The target was FMN-binding domain-containing protein.

Target sequence: MKKMLFILTFLINVLSFSALKNGIYSVEKKYDGNWSSFVKLTIKDGKIIGAQYDRRNQNGELFSMSQSSFRDVSLEISRNLVNTQNVNSVTGKDAKALSEFKELSNFLINKANNGEVGEFKM

Starting nanobody (VHH), numbered sequentially along the chain: DVQLVESGGGLVQPGGSLRLSCAASESISGILVMAWYRQGPGEQRELVAVITNGGKPKYADSVKGRFTISRDNAKNMVYLLMSNLRPEDTAVYYCNRLGLGPWGQGTQVTVSS

Predicted complex (target, then binder):
């Protein structure tokens, strides 16, 4: 019994290390006027453990802080991704925001596949 | 939600081979890591193999060199080719996104003479 527990614990630790580079993958793309859209994905042990989709202006102010309907959409999309772990099956009320989120997030999946942690511009 | 259907299990003699299949109801191209797990009688579910979106595999030590995981994002399929099977490989095998439910019914693999 003690050998079985020890072996199981060892196997779990080995596999949890191996999937992808841990870190924050982020990308920004010009949206309209003074705004840029961005996605940040926090990846740990092969899972997306956090996601942020938002827009910011030249002063770094977030669109979600002044636009409550967009904040609700942004939170819904981000929560749905973390819950499903599938960028392409994410749902949300705003079809254009959803399409933008998927574009930016698939860009980051490609970066993750290549081991490229960091901040990017599209 | 992604629905996952495992198949290809069965009864096999020690030293035999099986190929397990996992069919997803939605695109898996947006999933970073797909995994195979197994659960033997009275045991906890354990991770057997993983494969990244880009096709890089990793294996548990107990199956390394005998099992091969592969992934076809275009067909929404994940496979586990099992060779040189042993009685201790007897389990229900499950496919999923790494570390996340819900679970399918699994496919039973029984290795016995």

All structures and binding outcomes here were predicted by computer, and none was measured.

## Variant 1: G99Y

Predicted binding was examined for G99Y, and the result was a loss relative to the starting design, which remained the reference. In CDR3, glycine had only grazed target K47. Tyrosine lay against target V14, D45 and K47 and hydrogen-bonded to the D45 backbone. Binder K58 gained target F17, but binder L98 lost target G46, so the ring may have made its contacts at a neighbour's expense.

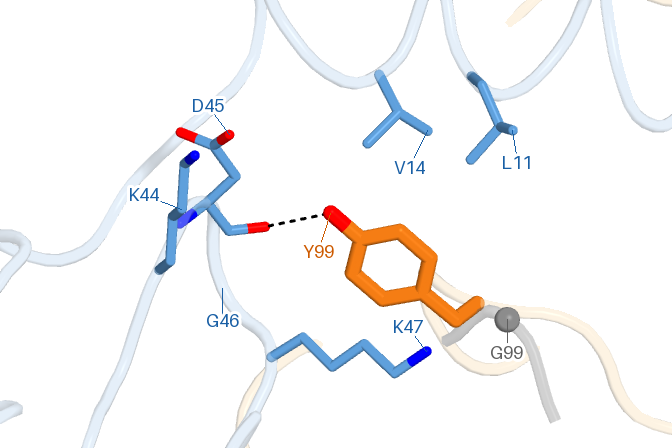
G99Y beside target V14, D45 and K47, with the old side chain gray, the new one orange and target residues blue. Dashes in these pictures mark polar contacts in a single prediction; a bond that most other predictions lack is treated as absent in the text.

## Variant 2: R97L

The R97L binder was predicted to bind more weakly than the reference. This CDR3 arginine had hydrogen-bonded to the backbone of target T84, which a leucine side chain cannot do, and the replacement merely brushed T84 and Q85. Binder N53 also lost its hydrogen bond to target N113.

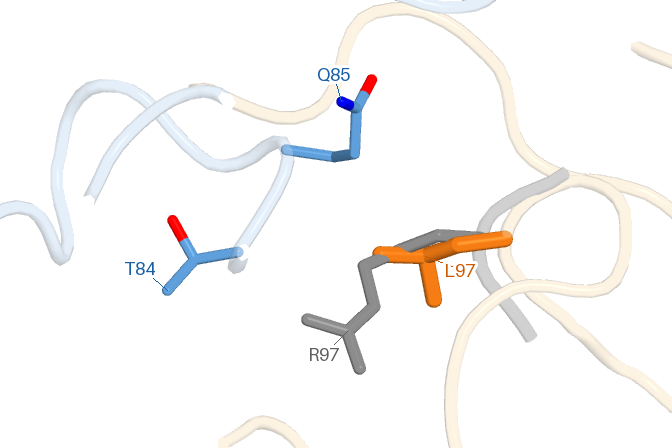
R97L with target T84 and Q85.

## Variant 3: V50Q+K56L

V50Q+K56L in CDR2 was expected to lower affinity. Position 50 made no lasting target contact as either residue. At 56, leucine exchanged lysine's faint contact with target N113 for packing against S18 and A19, while binder T52 lost A19. The effects of the two mutations could not be separated.

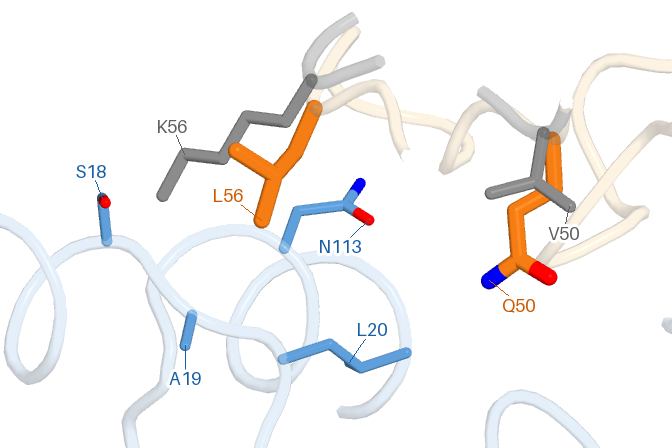
V50Q+K56L with target S18, A19, L20 and N113.

## Variant 4: I31Y+L100A

Introducing I31Y+L100A decreased predicted affinity. In CDR1, tyrosine kept isoleucine's contact with target N86 and extended to Q85, while shortening L100 in CDR3 removed that residue's own contact with Q85. Binder V33 gained target L20, and binder N53 lost its hydrogen bond to target N113. The tyrosine may have been a poor substitute for the leucine's packing.

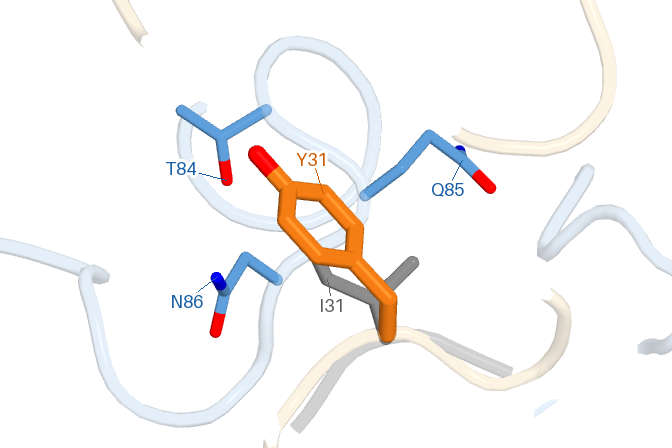
I31Y with target T84, Q85 and N86.

## Variant 5: N53D+L98Q

N53D+L98Q made for a far worse predicted binder. In the reference, N53 in CDR2 rested on target I109 and hydrogen-bonded to N113, and L98 in CDR3 covered target G46. The variant could not be placed reliably on the target. A negative charge beside I109 and a polar amide over G46 were both plausible liabilities.

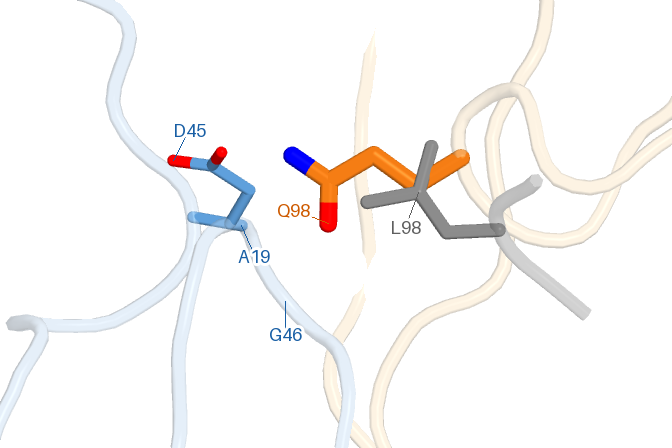
L98Q with target A19, D45 and G46.

## Variant 6: V33Q+T52N

For V33Q+T52N, the result was a large gain in predicted binding, and this variant became the reference. V33 in CDR1 had touched target G46. Glutamine instead lay along target S18, A19 and L20, hydrogen-bonding to S18 and the A19 backbone. In CDR2, asparagine kept threonine's packing against target A19 and L20, reached N113, and bonded to the backbones of A19 and N113.

Nearby, binder V50 gained target S18, binder K58 gained target F17, and binder N53 now bonded to N113 through its own backbone. Amides can both donate and accept hydrogen bonds, which probably suited the exposed backbone here, though neither mutation was tested alone.

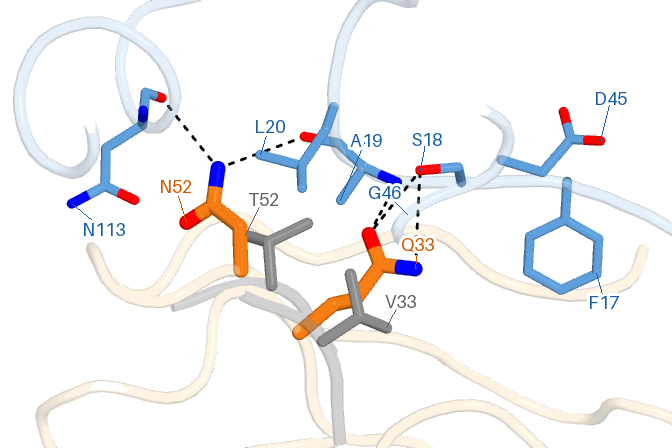
V33Q+T52N with target S18, A19, L20, G46 and N113.

## Variant 7: I31F

With I31F, the binder was predicted to bind about as strongly as the reference, and the mutation was not kept. Phenylalanine in CDR1 met target N86, as isoleucine had. Binder R97 gained a hydrogen bond to the target Q85 backbone, but the backbone bonds from binder S27 to target N86 and from binder N53 to target N113 disappeared, as did binder L32's contact with target I43. These changes may have cancelled out.

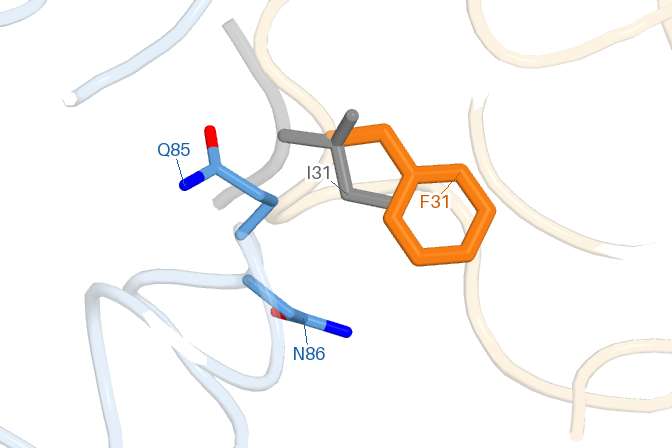
I31F with target Q85 and N86.

## Variant 8: N53F

N53F was expected to lower affinity sharply. The CDR2 asparagine had sat against target I109, with its backbone bonded to N113, and phenylalanine left no dependable binding geometry. Although I109 is hydrophobic, this single mutation suggested that the site had little room for a ring.

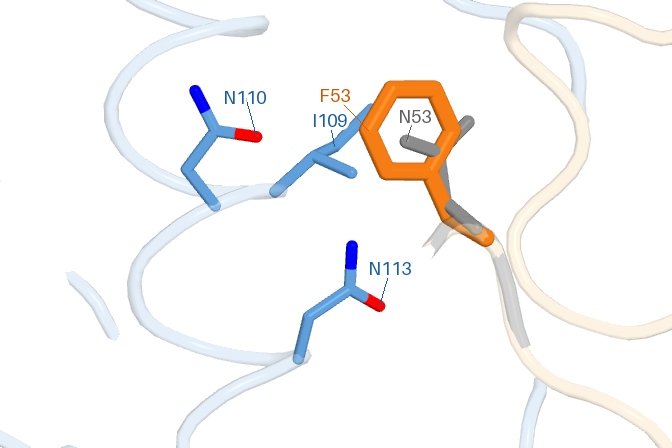
N53F with target I109, N110 and N113.

## Variant 9: L32I+Q33I

Introducing L32I+Q33I into CDR1 greatly decreased modelled affinity. I32 retained target L20, I48 and I109 but traded I43 for K47. I33 touched target A19, L20 and G46 without glutamine's hydrogen bonds to S18 and A19. Binder V50 lost its packing against S18, and binder K58 and N53 lost their bonds to target S18 and N113, respectively. The dismantled polar network was a likely cause, although altered branching at 32 could have contributed.

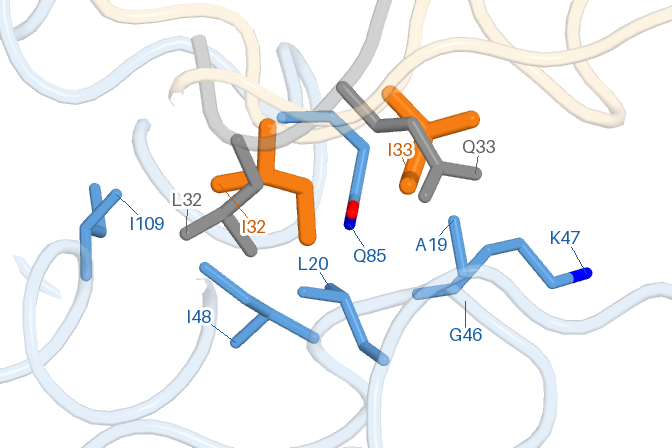
L32I+Q33I with target A19, L20, G46, K47, I48 and I109.

## Variant 10: L32F+Y59D

L32F+Y59D made for a much poorer binder in the prediction. L32 in CDR1 had occupied a hydrophobic patch formed by target L20, I43, I48 and I109, whereas Y59 in CDR2 only skimmed target F17. No trustworthy complex emerged. Crowding of that patch by phenylalanine was plausible, but the new charge at 59 could not be excluded.

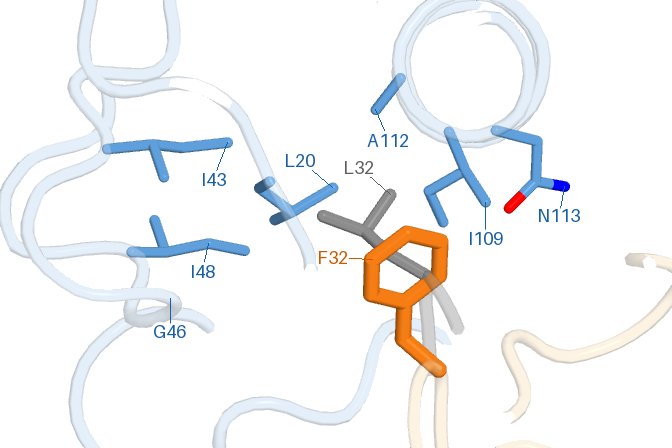
L32F with target L20, I43, I48 and I109.

## Variant 11: N53S+L98F

Computed binding for N53S+L98F showed a gain over the reference, and both mutations were carried forward. In CDR2, serine gave up asparagine's contact with target I109 and hydrogen-bonded to N113. In CDR3, phenylalanine kept target G46, left K47 and reached F17 and S18. Binder L32 lost target I43, and binder G54 lost its backbone bond to N113. A ring spanning two target loops, a compact polar residue at 53, or both may have outweighed those losses.

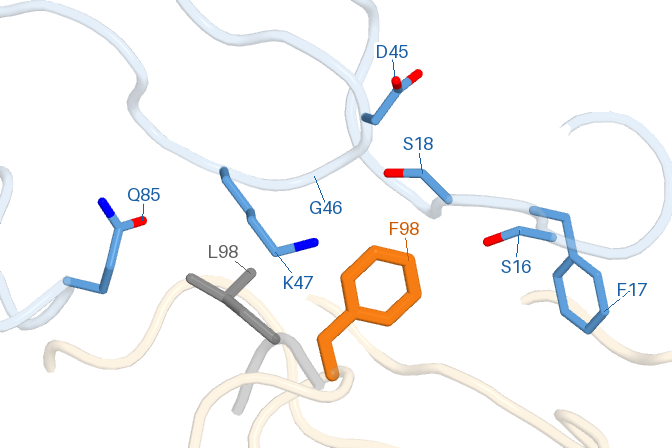
L98F with target F17, S18, G46 and K47.

## Variant 12: V50Q+S53L

The V50Q+S53L binder was predicted to bind far more weakly than the new reference. Within CDR2, V50 had by now settled against target F17 and S18, and S53 bonded to target N113. The variant's placement was too uncertain to interpret. Leucine removed a hydroxyl and added bulk where phenylalanine had fared badly, while glutamine may have disturbed the nonpolar contact with F17.

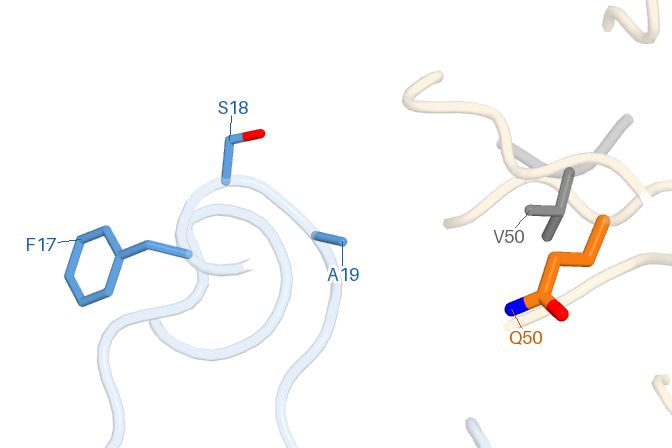
V50Q with target F17, S18 and A19.

## Variant 13: L32Y+Q33V

L32Y+Q33V in CDR1 was expected to reduce affinity severely. L32 had nestled among target L20, I48 and I109, and Q33 had bonded to target S18 and A19. The variant had no reliable bound arrangement, but chemistry suggested two problems: tyrosine brought a large, polar-tipped ring to an aliphatic patch, and valine could not supply glutamine's hydrogen bonds.

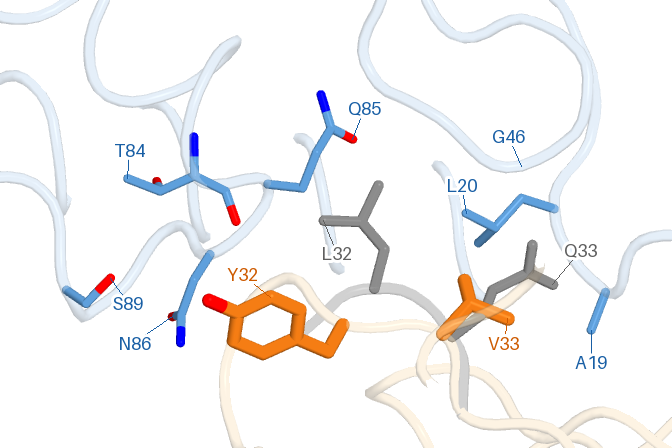
L32Y+Q33V laid onto the earlier design's pose, with target A19, L20, G46, Q85 and N86.

## Variant 14: I31F

Introducing I31F into the reference that now carried N53S+L98F increased predicted affinity, and the mutation was kept. The CDR1 ring touched target N86 more lightly than isoleucine had, and binder R97 again gained a bond to the target Q85 backbone. Hydrogen bonds from binder G30 to target V87 and from binder K58 to target S18 were lost. These contacts did not readily explain the gain, but the neutral result in variant 7 showed that the mutation's effect depended on its background.

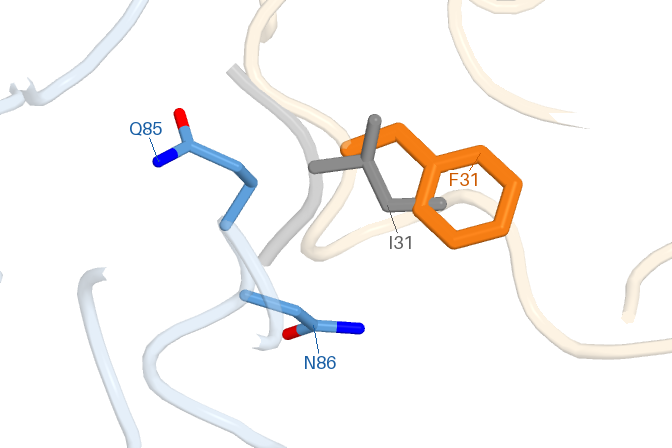
I31F beside target Q85 and N86.

## Variant 15: S53R+F98Y

Against the target, S53R+F98Y made for a far weaker modelled binder. S53 in CDR2 had bonded to target N113, and F98 in CDR3 had lain against target F17, S18 and G46. New contacts could not be assigned with confidence. Arginine fitted the pattern of large residues faring poorly at 53, though the added hydroxyl at 98 may also have been hard to accommodate.

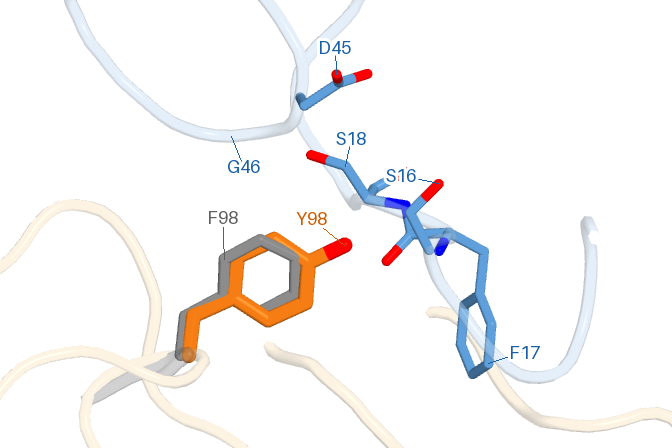
F98Y laid onto the earlier design's pose, with target F17, S18 and G46.

## Variant 16: G30W+F31W

For G30W+F31W, the result was a loss in predicted binding relative to the reference. G30 in CDR1 had lain loosely along target Q85 through N88. W30 pressed against N88, and binder S29 lost its hydrogen bond to that residue. W31, like phenylalanine, made only glancing contact with target N86. The added bulk may have displaced a useful polar interaction.

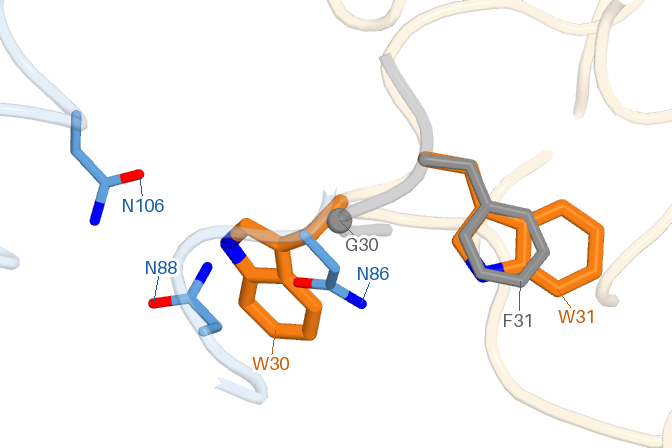
G30W+F31W with target N86, N88 and N106.

## Variant 17: Q33I+G54N

The Q33I+G54N binder was computed to bind much more weakly than the reference. Isoleucine in CDR1 again touched target A19, L20 and G46 without glutamine's hydrogen bonds. In CDR2, N54 made fuller contact with target N113 than glycine had, but binder N52 lost both its bond and its packing with A19, and binder V50 lost target S18. Regained contacts from binder F31 to target N86 and binder K58 to S18 evidently did not compensate. As in variant 9, the likely cost was a weakened network around S18 and A19.

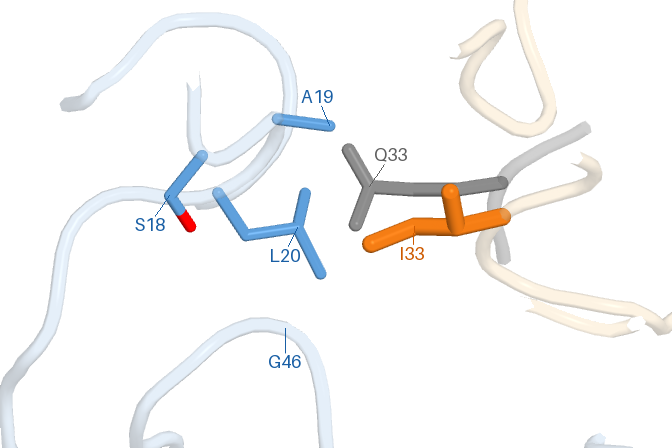
Q33I with target S18, A19, L20 and G46.

## The final design and what the predictions favored

The best design was variant 14, carrying I31F+V33Q+T52N+N53S+L98F. It was predicted to bind far better than the starting nanobody, with a confidently modelled interface.

Final sequence: DVQLVESGGGLVQPGGSLRLSCAASESISGFLQMAWYRQGPGEQRELVAVINSGGKPKYADSVKGRFTISRDNAKNMVYLLMSNLRPEDTAVYYCNRFGLGPWGQGTQVTVSS

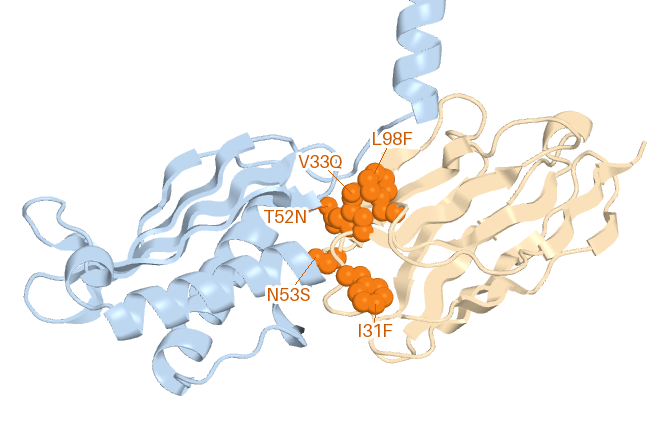
The whole final complex, with the target pale blue, the binder pale orange and side chains that differ from the start as orange spheres.

The predictions chiefly favored amides at binder positions 33 and 52, where glutamine and asparagine together hydrogen-bonded to target S18 and the backbones of A19 and N113. Beside them, binder L32 supplied aliphatic packing against target L20, I48 and I109. Every variant that replaced L32 or Q33 fared far worse, although each carried two mutations.

At binder position 53, the predictions favored a small, neutral, polar residue facing target N113. Serine there was paired with phenylalanine at 98, which bridged target F17, S18 and G46, while binder V50 also lay against F17 and S18. Arginine at 97 was preferred to leucine, probably for its bonding to the target backbone at T84, later joined by Q85. Phenylalanine at 31 helped only once N53S+L98F was present.

The predictions argued against bulk at 53, most directly phenylalanine. On the evidence of paired mutations, they also disfavored charge at 53, aromatic rings at 32 and hydrophobic replacements for Q33. Large rings in place of binder G30 or G99 added contacts in variants with weaker predicted binding, so extra packing was best judged by what it did to the neighbouring interactions.